Substitutions in a minibinder against a Rhodobacterales DUF1353 protein

The binder covers a largely helical surface of a DUF1353 domain-containing protein from Rhodobacterales. Nonpolar side chains from the helices and adjoining loops make up much of this site, accompanied by arginine, lysine and aspartate residues. All structures and effects on binding described here come from computational prediction, and none from laboratory measurement.

Target sequence: MHRFALLLALLLAACGHVDYDAVPAGRFKGTLFVMWVGEGGGAGDGRFVYVPNPRDPLRLVRAKGSPQVIQPEMIYTDGGSIPRAGQMFNGFAPWGYAPAYMIHDWLFVARHCLTDGAATEAEHQIAAMEFQDSAEIIAEAIKALIVSGQVRPNDIAPKVIAGAVAGPISYRRWTVKGDCAQDRVSAADRAAAEAGIPGSATVLRGMRKQLDDGSLVAVKPGRIVTTLRF

Starting binder sequence: QKDDPNNLTKEDIIIMMIQTVEIMEEELEEHNANKELREELKRLAKKAAKAIKANASKKELKDILIELLEFSFEYHMKKKDSPEFKAPDQ

Computed backbone of the complex, before any changes:
Amino acid sequence: MHRFALLLALLLAACGHVDYDAVPAGRFKGTLFVMWVGEGGGAGDGRFVYVPNPRDPLRLVRAKGSPQVIQPEMIYTDGGSIPRAGQMFNGFAPWGYAPAYMIHDWLFVARHCLTDGAATEAEHQIAAMEFQDSAEIIAEAIKALIVSGQVRPNDIAPKVIAGAVAGPISYRRWTVKGDCAQDRVSAADRAAAEAGIPGSATVLRGMRKQLDDGSLVAVKPGRIVTTLRF
Amino acid sequence: QKDDPNNLTKEDIIIMMIQTVEIMEEELEEHNANKELREELKRLAKKAAKAIKANASKKELKDILIELLEFSFEYHMKKKDSPEFKAPDQ
Repeated sequence: MHRFALLLALLLAACGHVDYDAVPAGRFKGTLFVMWVGEGGGAGDGRFVYVPNPRDPLRLVRAKGSPQVIQPEMIYTDGGSIPRAGQMFNGFAPWGYAPAYMIHDWLFVARHCLTDGAATEAEHQIAAMEFQDSAEIIAEAIKALIVSGQVRPNDIAPKVIAGAVAGPISYRRWTVKGDCAQDRVSAADRAAAEAGIPGSATVLRGMRKQLDDGSLVAVKPGRIVTTLRF
Repeated sequence: QKDDPNNLTKEDIIIMMIQTVEIMEEELEEHNANKELREELKRLAKKAAKAIKANASKKELKDILIELLEFSFEYHMKKKDSPEFKAPDQ
């Protein structure tokens, strides 16, 4: 093998590659809420959170791999936005792919927080994952959504989504330092999201939170935009 | 818009390729994208134009459309608001 061919192969190793057709399907279990928690956000259309149901949390069971079960924690989302180019056809069902986006985005948050030395116990479970694993896992998650009937099969959107997160820019984002703190859901938004979970004490008892001194303070719960149950 | 992405004709794919290039040219200009991003879009646009002129198969055209949409999605998801992907101020 020529020295140039070996050097080119080493440069290409900084990217992921997913043969979408060859990736096995995973299986989702549990419940995910997508909640609006307030005004603002990057696009100005609100702050959104992916919220696993604590009684039956969203998780992806892989056909193989380590860890075999990926159970994401609460994270911010951009509301499932689709770029203008993707809006040309219905194949990119914005909320239909949300569980796959949550798995993928949580792996990046976990990577950032591992890098910054601030990972949770759950985030430590993915410490051995490499960027290539993150690219394969979103493909496994997309196939799980198709197999479960959550999204219709098509031969464009799954490949676009899986390919978009396997590129060299995504790799640079995987390795970034210092992003953990801003990735975290703020204490206020977390409280709003937890208050919005169906069956929470706040919902059942009229929008109040007990403080450490026993007093009650009004809490404004997050508003569920959609629920995905598996 | 189309009813089912699995029922796109070859002509539908060509139209979507052209529209994706035009949309991305507008977005890169609106967000003052750096040279790396503009050159990558030029590369993809030339690849698309060559395949269209050569009357490439539906499968080949669809694969190029997927590359264009991957560029658009990665830009949208990871890059458009990041300072490292903007051209320097004048």

The 90-residue binder meets the target mainly through its first and third helices, with further contacts from helix 2 and the loops near either end. Each trial makes one or more substitutions in the template, meaning the best design so far, and is compared with it.

Trial 1. F73A is evaluated for its effect on binding, and the prediction is strongly unfavorable. In the template, F73 on helix 3 rests against target P83, G86, F92 and V160. The alanine variant cannot be placed reliably on the target, plausibly because a methyl group leaves most of this nonpolar space empty.

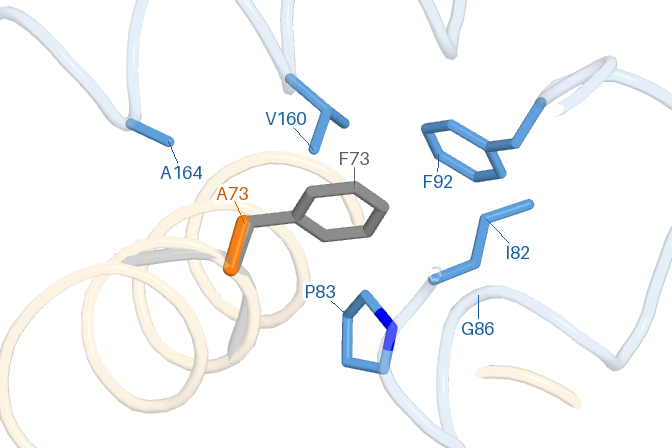
F73A overlaid on the template's pose, with the old side chain in gray, the new one in orange, and target residues including P83, G86, F92 and V160 in blue. Here and below, any dashes link polar atoms that lie close in one sampled model; the text goes by what most predictions agree on, which may be fewer bonds.

Trial 2. In the F73Y variant, predicted recognition of the target is far poorer. Tyrosine keeps the ring that meets target P83, F92 and V160, yet no dependable binding arrangement emerges. The added hydroxyl may be too large or too polar for these surroundings, so an aromatic ring alone appears insufficient.

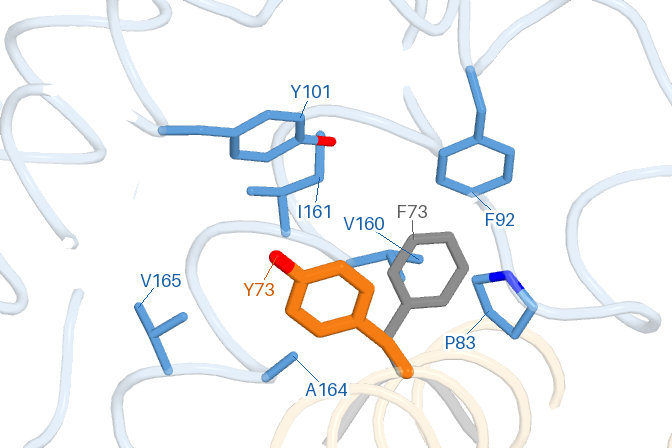
F73Y overlaid on the template's pose, near target P83, F92, Y101, V160 and I161.

Trial 3. L69I renders the modelled binder much less sticky toward the target. Binder L69, one helical turn from F73, contacts target A85, F92 and V160, whereas the isoleucine variant has no well-defined placement. Both side chains are equally large and nonpolar, which suggests that shape matters: branching next to the backbone may spoil the fit.

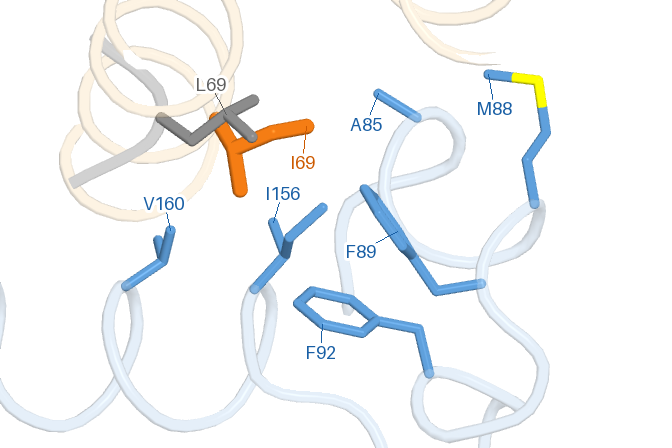
L69I among target A85, M88, F89, F92 and V160.

Trial 4. T20W/L69Y is predicted to make a far looser binder than the template. T20 on helix 1 and L69 on helix 3 both lie against target A85, and with two large rings in their place the complex becomes uncertain. Crowding is a reasonable inference, although the share of each substitution is unknown.

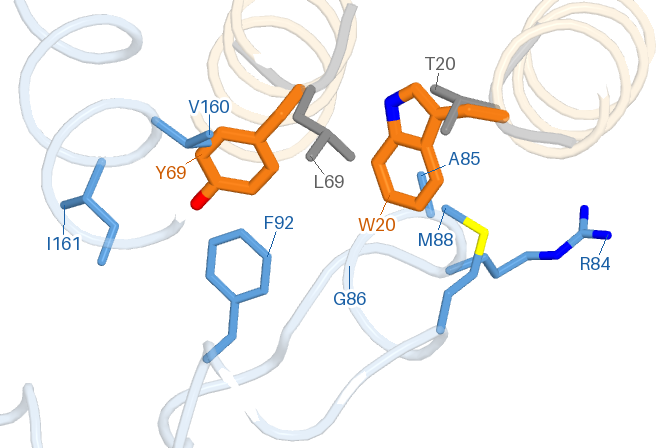
T20W/L69Y overlaid on the template's pose, near target R84, A85, M88, F92 and V160.

Trial 5. From what the model says, E30Q/K62N likely diminishes binding greatly. E30 on helix 1 has no consistent target partner, while K62 on helix 3 forms a salt bridge with target D155 and leans on target I156. The variant's position on the target is unresolved. Losing the charge pair is a possible cause, but this trial does not separate the substitutions.

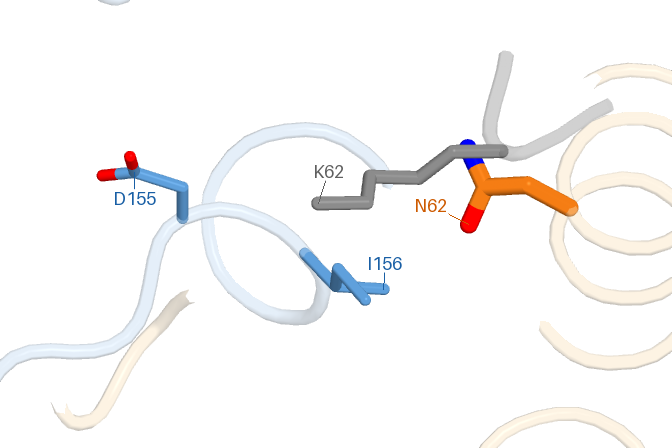
K62N beside target D155 and I156.

Trial 6. For L8I/E70D, the computed verdict on binding is strongly unfavorable. L8, in the binder's N-terminal loop, only grazes target I156, and E70 on helix 3 lies across target V160 and G163. The shorter aspartate might lose that packing and support the helix less well. With no reliable complex and a second substitution present, this remains conjecture.

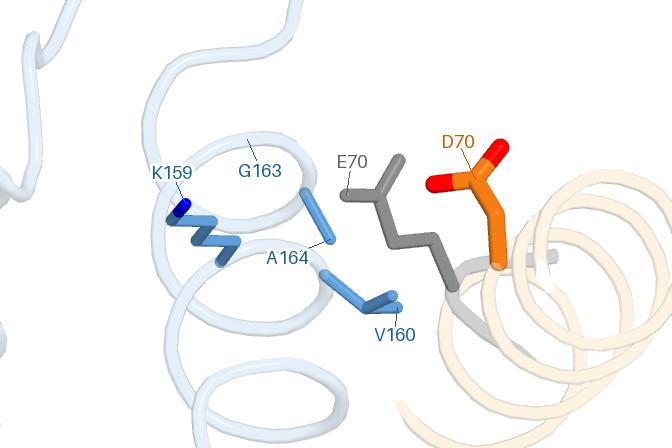
E70D beside target K159, V160, G163 and A164.

Trial 7. The L8A/M77F variant is expected to recognize the target less well. It shortens binder L8, which brushes target I156, and puts a rigid ring on helix 3 where the flexible M77 meets target V165. The ring may fit poorly, but the variant's contacts are too uncertain to assign the loss to either position.

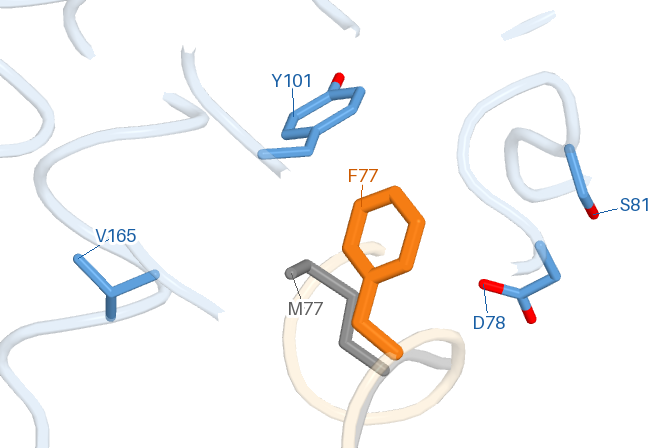
M77F near target D78, S81, Y101 and V165.

Trial 8. L69D leaves the binder with far less predicted grip on the target. Leucine's contacts with target A85, F92 and V160 are nonpolar, and the aspartate variant finds no convincing placement. Burying a charge there is probably costly, and the result agrees with the close preference for leucine suggested by L69I.

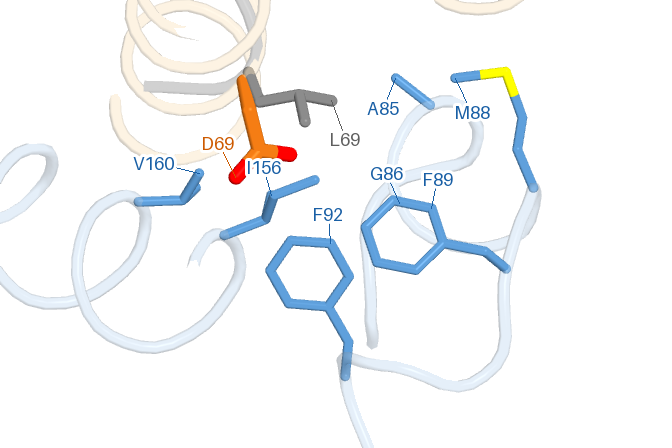
L69D overlaid on the template's pose, among target A85, F89, F92, I156 and V160.

Trial 9. I66K likely makes a looser binder than the template, according to the model. I66 on helix 3 sits against target K159 and V160, and the prediction does not settle on a position for the lysine variant. The substitution may both weaken nonpolar packing and bring a positive charge too near target K159.

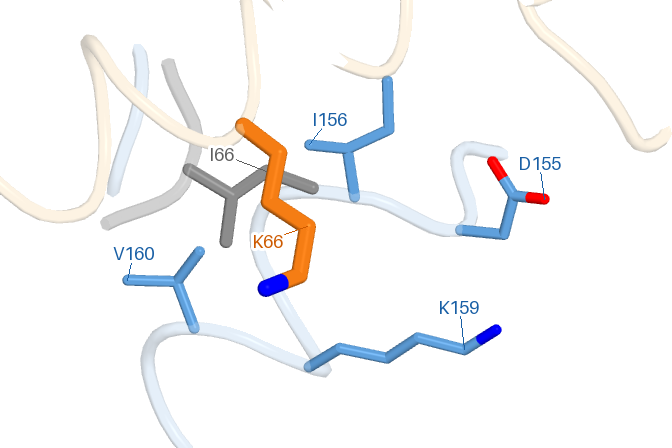
I66K beside target D155, I156, K159 and V160.

Trial 10. The model indicates that L65F diminishes binding. L65 on helix 3 makes only marginal contact with target I156, yet phenylalanine here leaves the binding arrangement in doubt. The contacts do not explain this, though a larger ring could disturb the binder's own packing. The starting design is still the template.

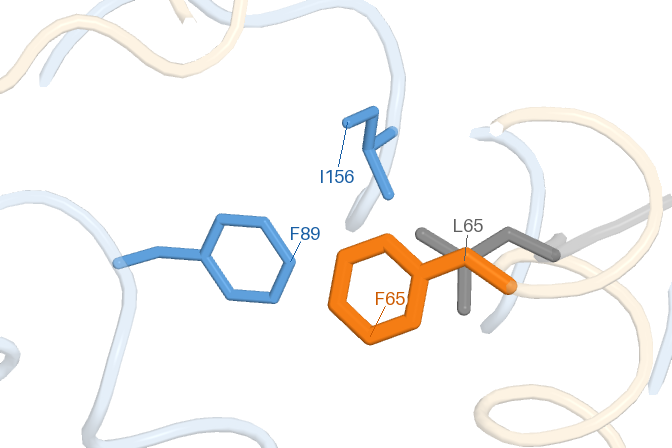
L65F near target F89 and I156.

Trial 11. K79A is assessed for its effect on binding, and the prediction is strongly favorable. K79, late in helix 3, rests on target I169, which alanine scarcely reaches. New contacts appear nearby, between binder E74 and target G167 and between binder K78 and target F108. Removing a long, positive side chain near target R172 and R173 may let this end of the helix seat better. K79A is carried into the template.

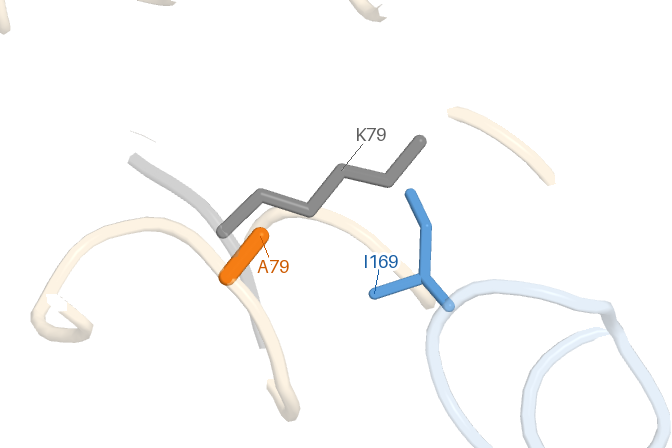
K79A beside target I169.

Trial 12. In the K62N variant, computed recognition of the target is poorer. Asparagine loses the salt bridge to target D155 and retains only a glancing contact with target I156. Tested here without E30Q, though on a different template from trial 5, the substitution suggests that lysine's charge and reach are useful. The template keeps K62.

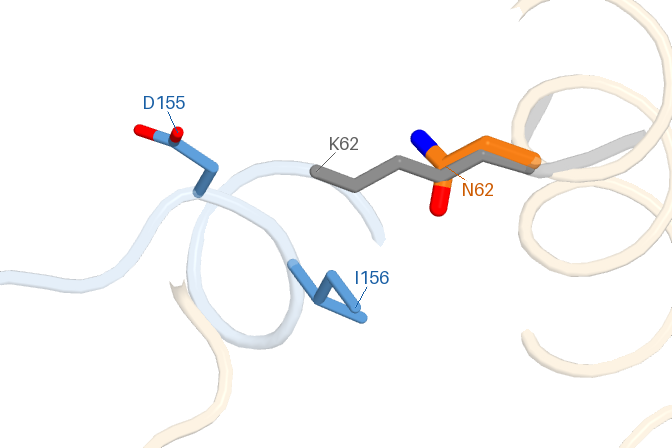
K62N with target D155 and I156.

Trial 13. L69Q/F73W renders the binder much less sticky toward the target in the prediction. Binder Q69 hydrogen-bonds to the backbone of target A85, where leucine had packed, and touches target F89 and V160. Binder W73 keeps phenylalanine's contacts with target P83, F92, V160 and I161, loses G86, and adds I82 and Y101. Elsewhere, binder H76 gains contacts with target S81, while binder Q19 loses target M88. The added contacts do not account for the outcome; a buried amide or an oversized ring may cost more than they return. Neither substitution is kept.

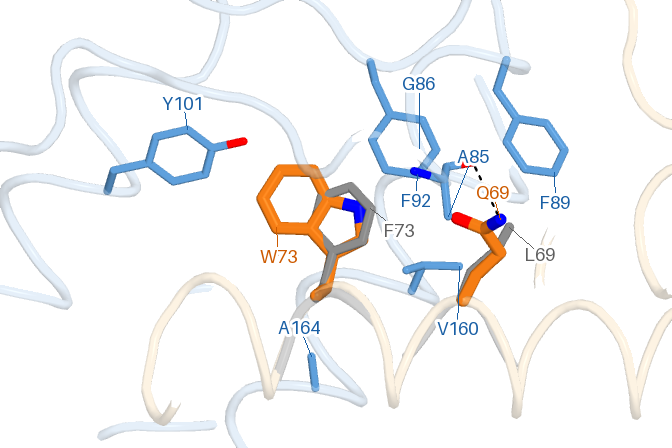
L69Q/F73W among target A85, F89, F92, Y101 and V160.

Trial 14. Q19K/E70Q is predicted to make a tighter binder than the template. On helix 1, K19 lies against target M88 as the glutamine did. On helix 3, Q70 preserves the packing with target V160 and G163 and adds a hydrogen bond to the backbone of target K159, while binder L69 gains contact with target F89. Glutamine has glutamate's length, unlike the aspartate of trial 6, and can also donate a hydrogen bond. That offers an explanation, but neither substitution is tested alone, and both enter the template.

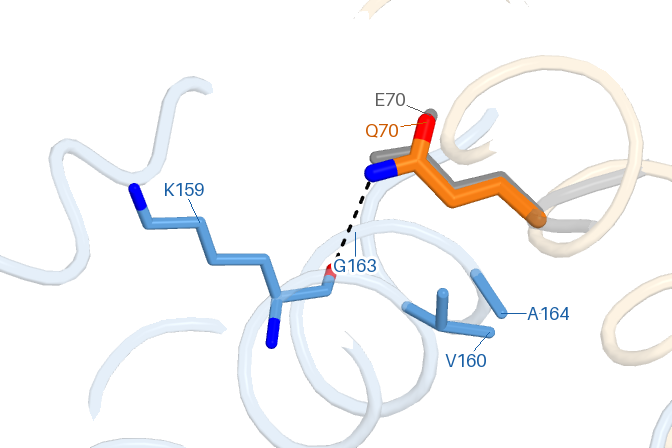
E70Q beside target K159, V160, G163 and A164.

Trial 15. Going by the model, D3Y likely enhances binding. In the binder's N-terminal loop, D3 touches target F89 and shares a backbone hydrogen bond with target N90. Y3 keeps that bond, pairs its backbone with target M88 as well, and packs against M88 in place of F89. Binder P5 exchanges target G91 for N90, and binder L8 settles onto target I156, although binder N6 and I66 lose their packing with target N154 and V160, respectively. An uncharged ring may suit this nonpolar edge better and help the backbones align. D3Y joins the template.

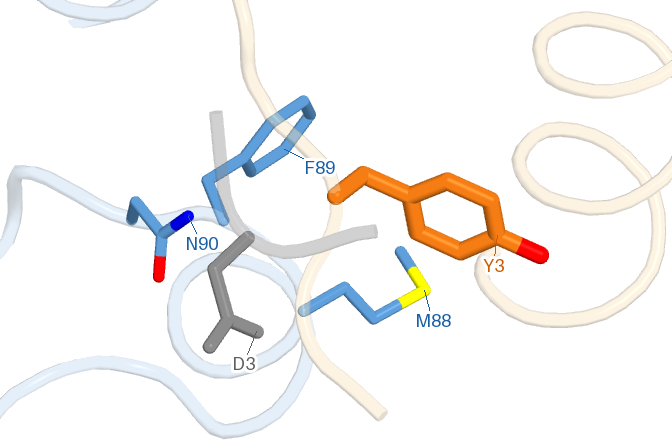
D3Y beside target M88, F89 and N90.

Trial 16. For E84D, the predicted effect on binding is about neutral. E84, in the binder's C-terminal loop, forms a salt bridge with target R172, which the shorter aspartate hardly reaches. The bridge seems to contribute little, perhaps because water competes for both charges. The template keeps E84.

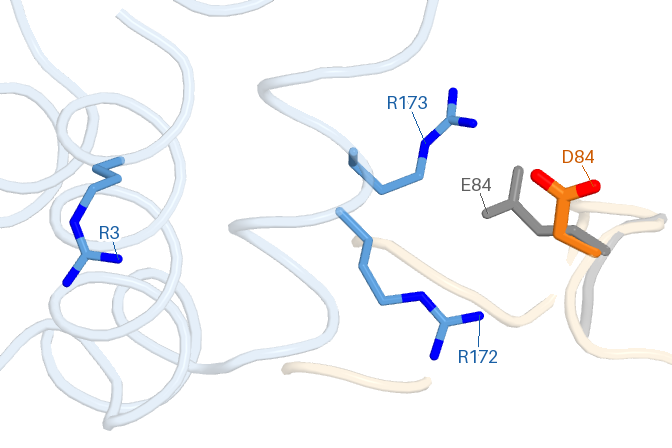
E84D near target R3, R172 and R173.

The best design overall is D3Y/Q19K/E70Q/K79A. It ranks far above the starting design in predicted binding, and its interface is modelled with confidence.

Final binder sequence: QKYDPNNLTKEDIIIMMIKTVEIMEEELEEHNANKELREELKRLAKKAAKAIKANASKKELKDILIELLQFSFEYHMKAKDSPEFKAPDQ

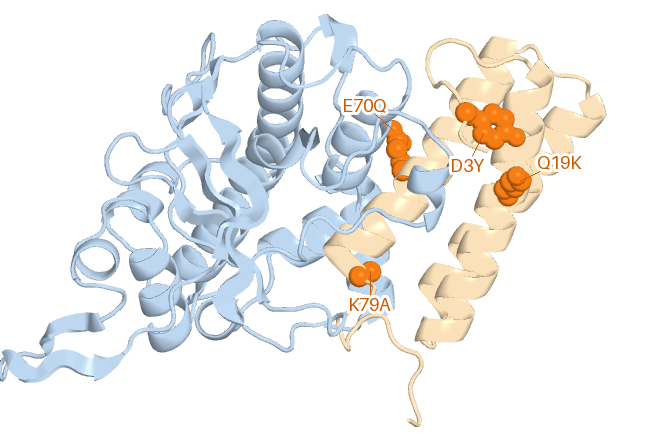
The whole final complex, with the target in pale blue, the binder in pale orange, and the side chains of D3Y/Q19K/E70Q/K79A as orange spheres.

The predictions favor a binder whose third helix presents a closely fitted nonpolar center: leucine at 69 against target A85, F89 and V160, and phenylalanine at 73 against target P83, G86, F92, V160 and I161. Along the same helix, they favor lysine at 62 for target D155, isoleucine over lysine at 66, leucine over phenylalanine at 65, and a small, neutral alanine at 79. Glutamine at 70 and lysine at 19 are supported as a pair, and tyrosine at 3 suits the edge around target M88.

The modelled interface also rests on hydrogen bonds from binder N6, E74, H76 and K78, and on salt bridges from binder E26 and E36 to target R84 and R172, though no trial varies these positions. Binder position 84 accepts either acidic residue. The predictions argue most strongly against disturbing binder L69 and F73, where every variant tried, whether smaller, larger, more polar or differently branched, is expected to bind far less well.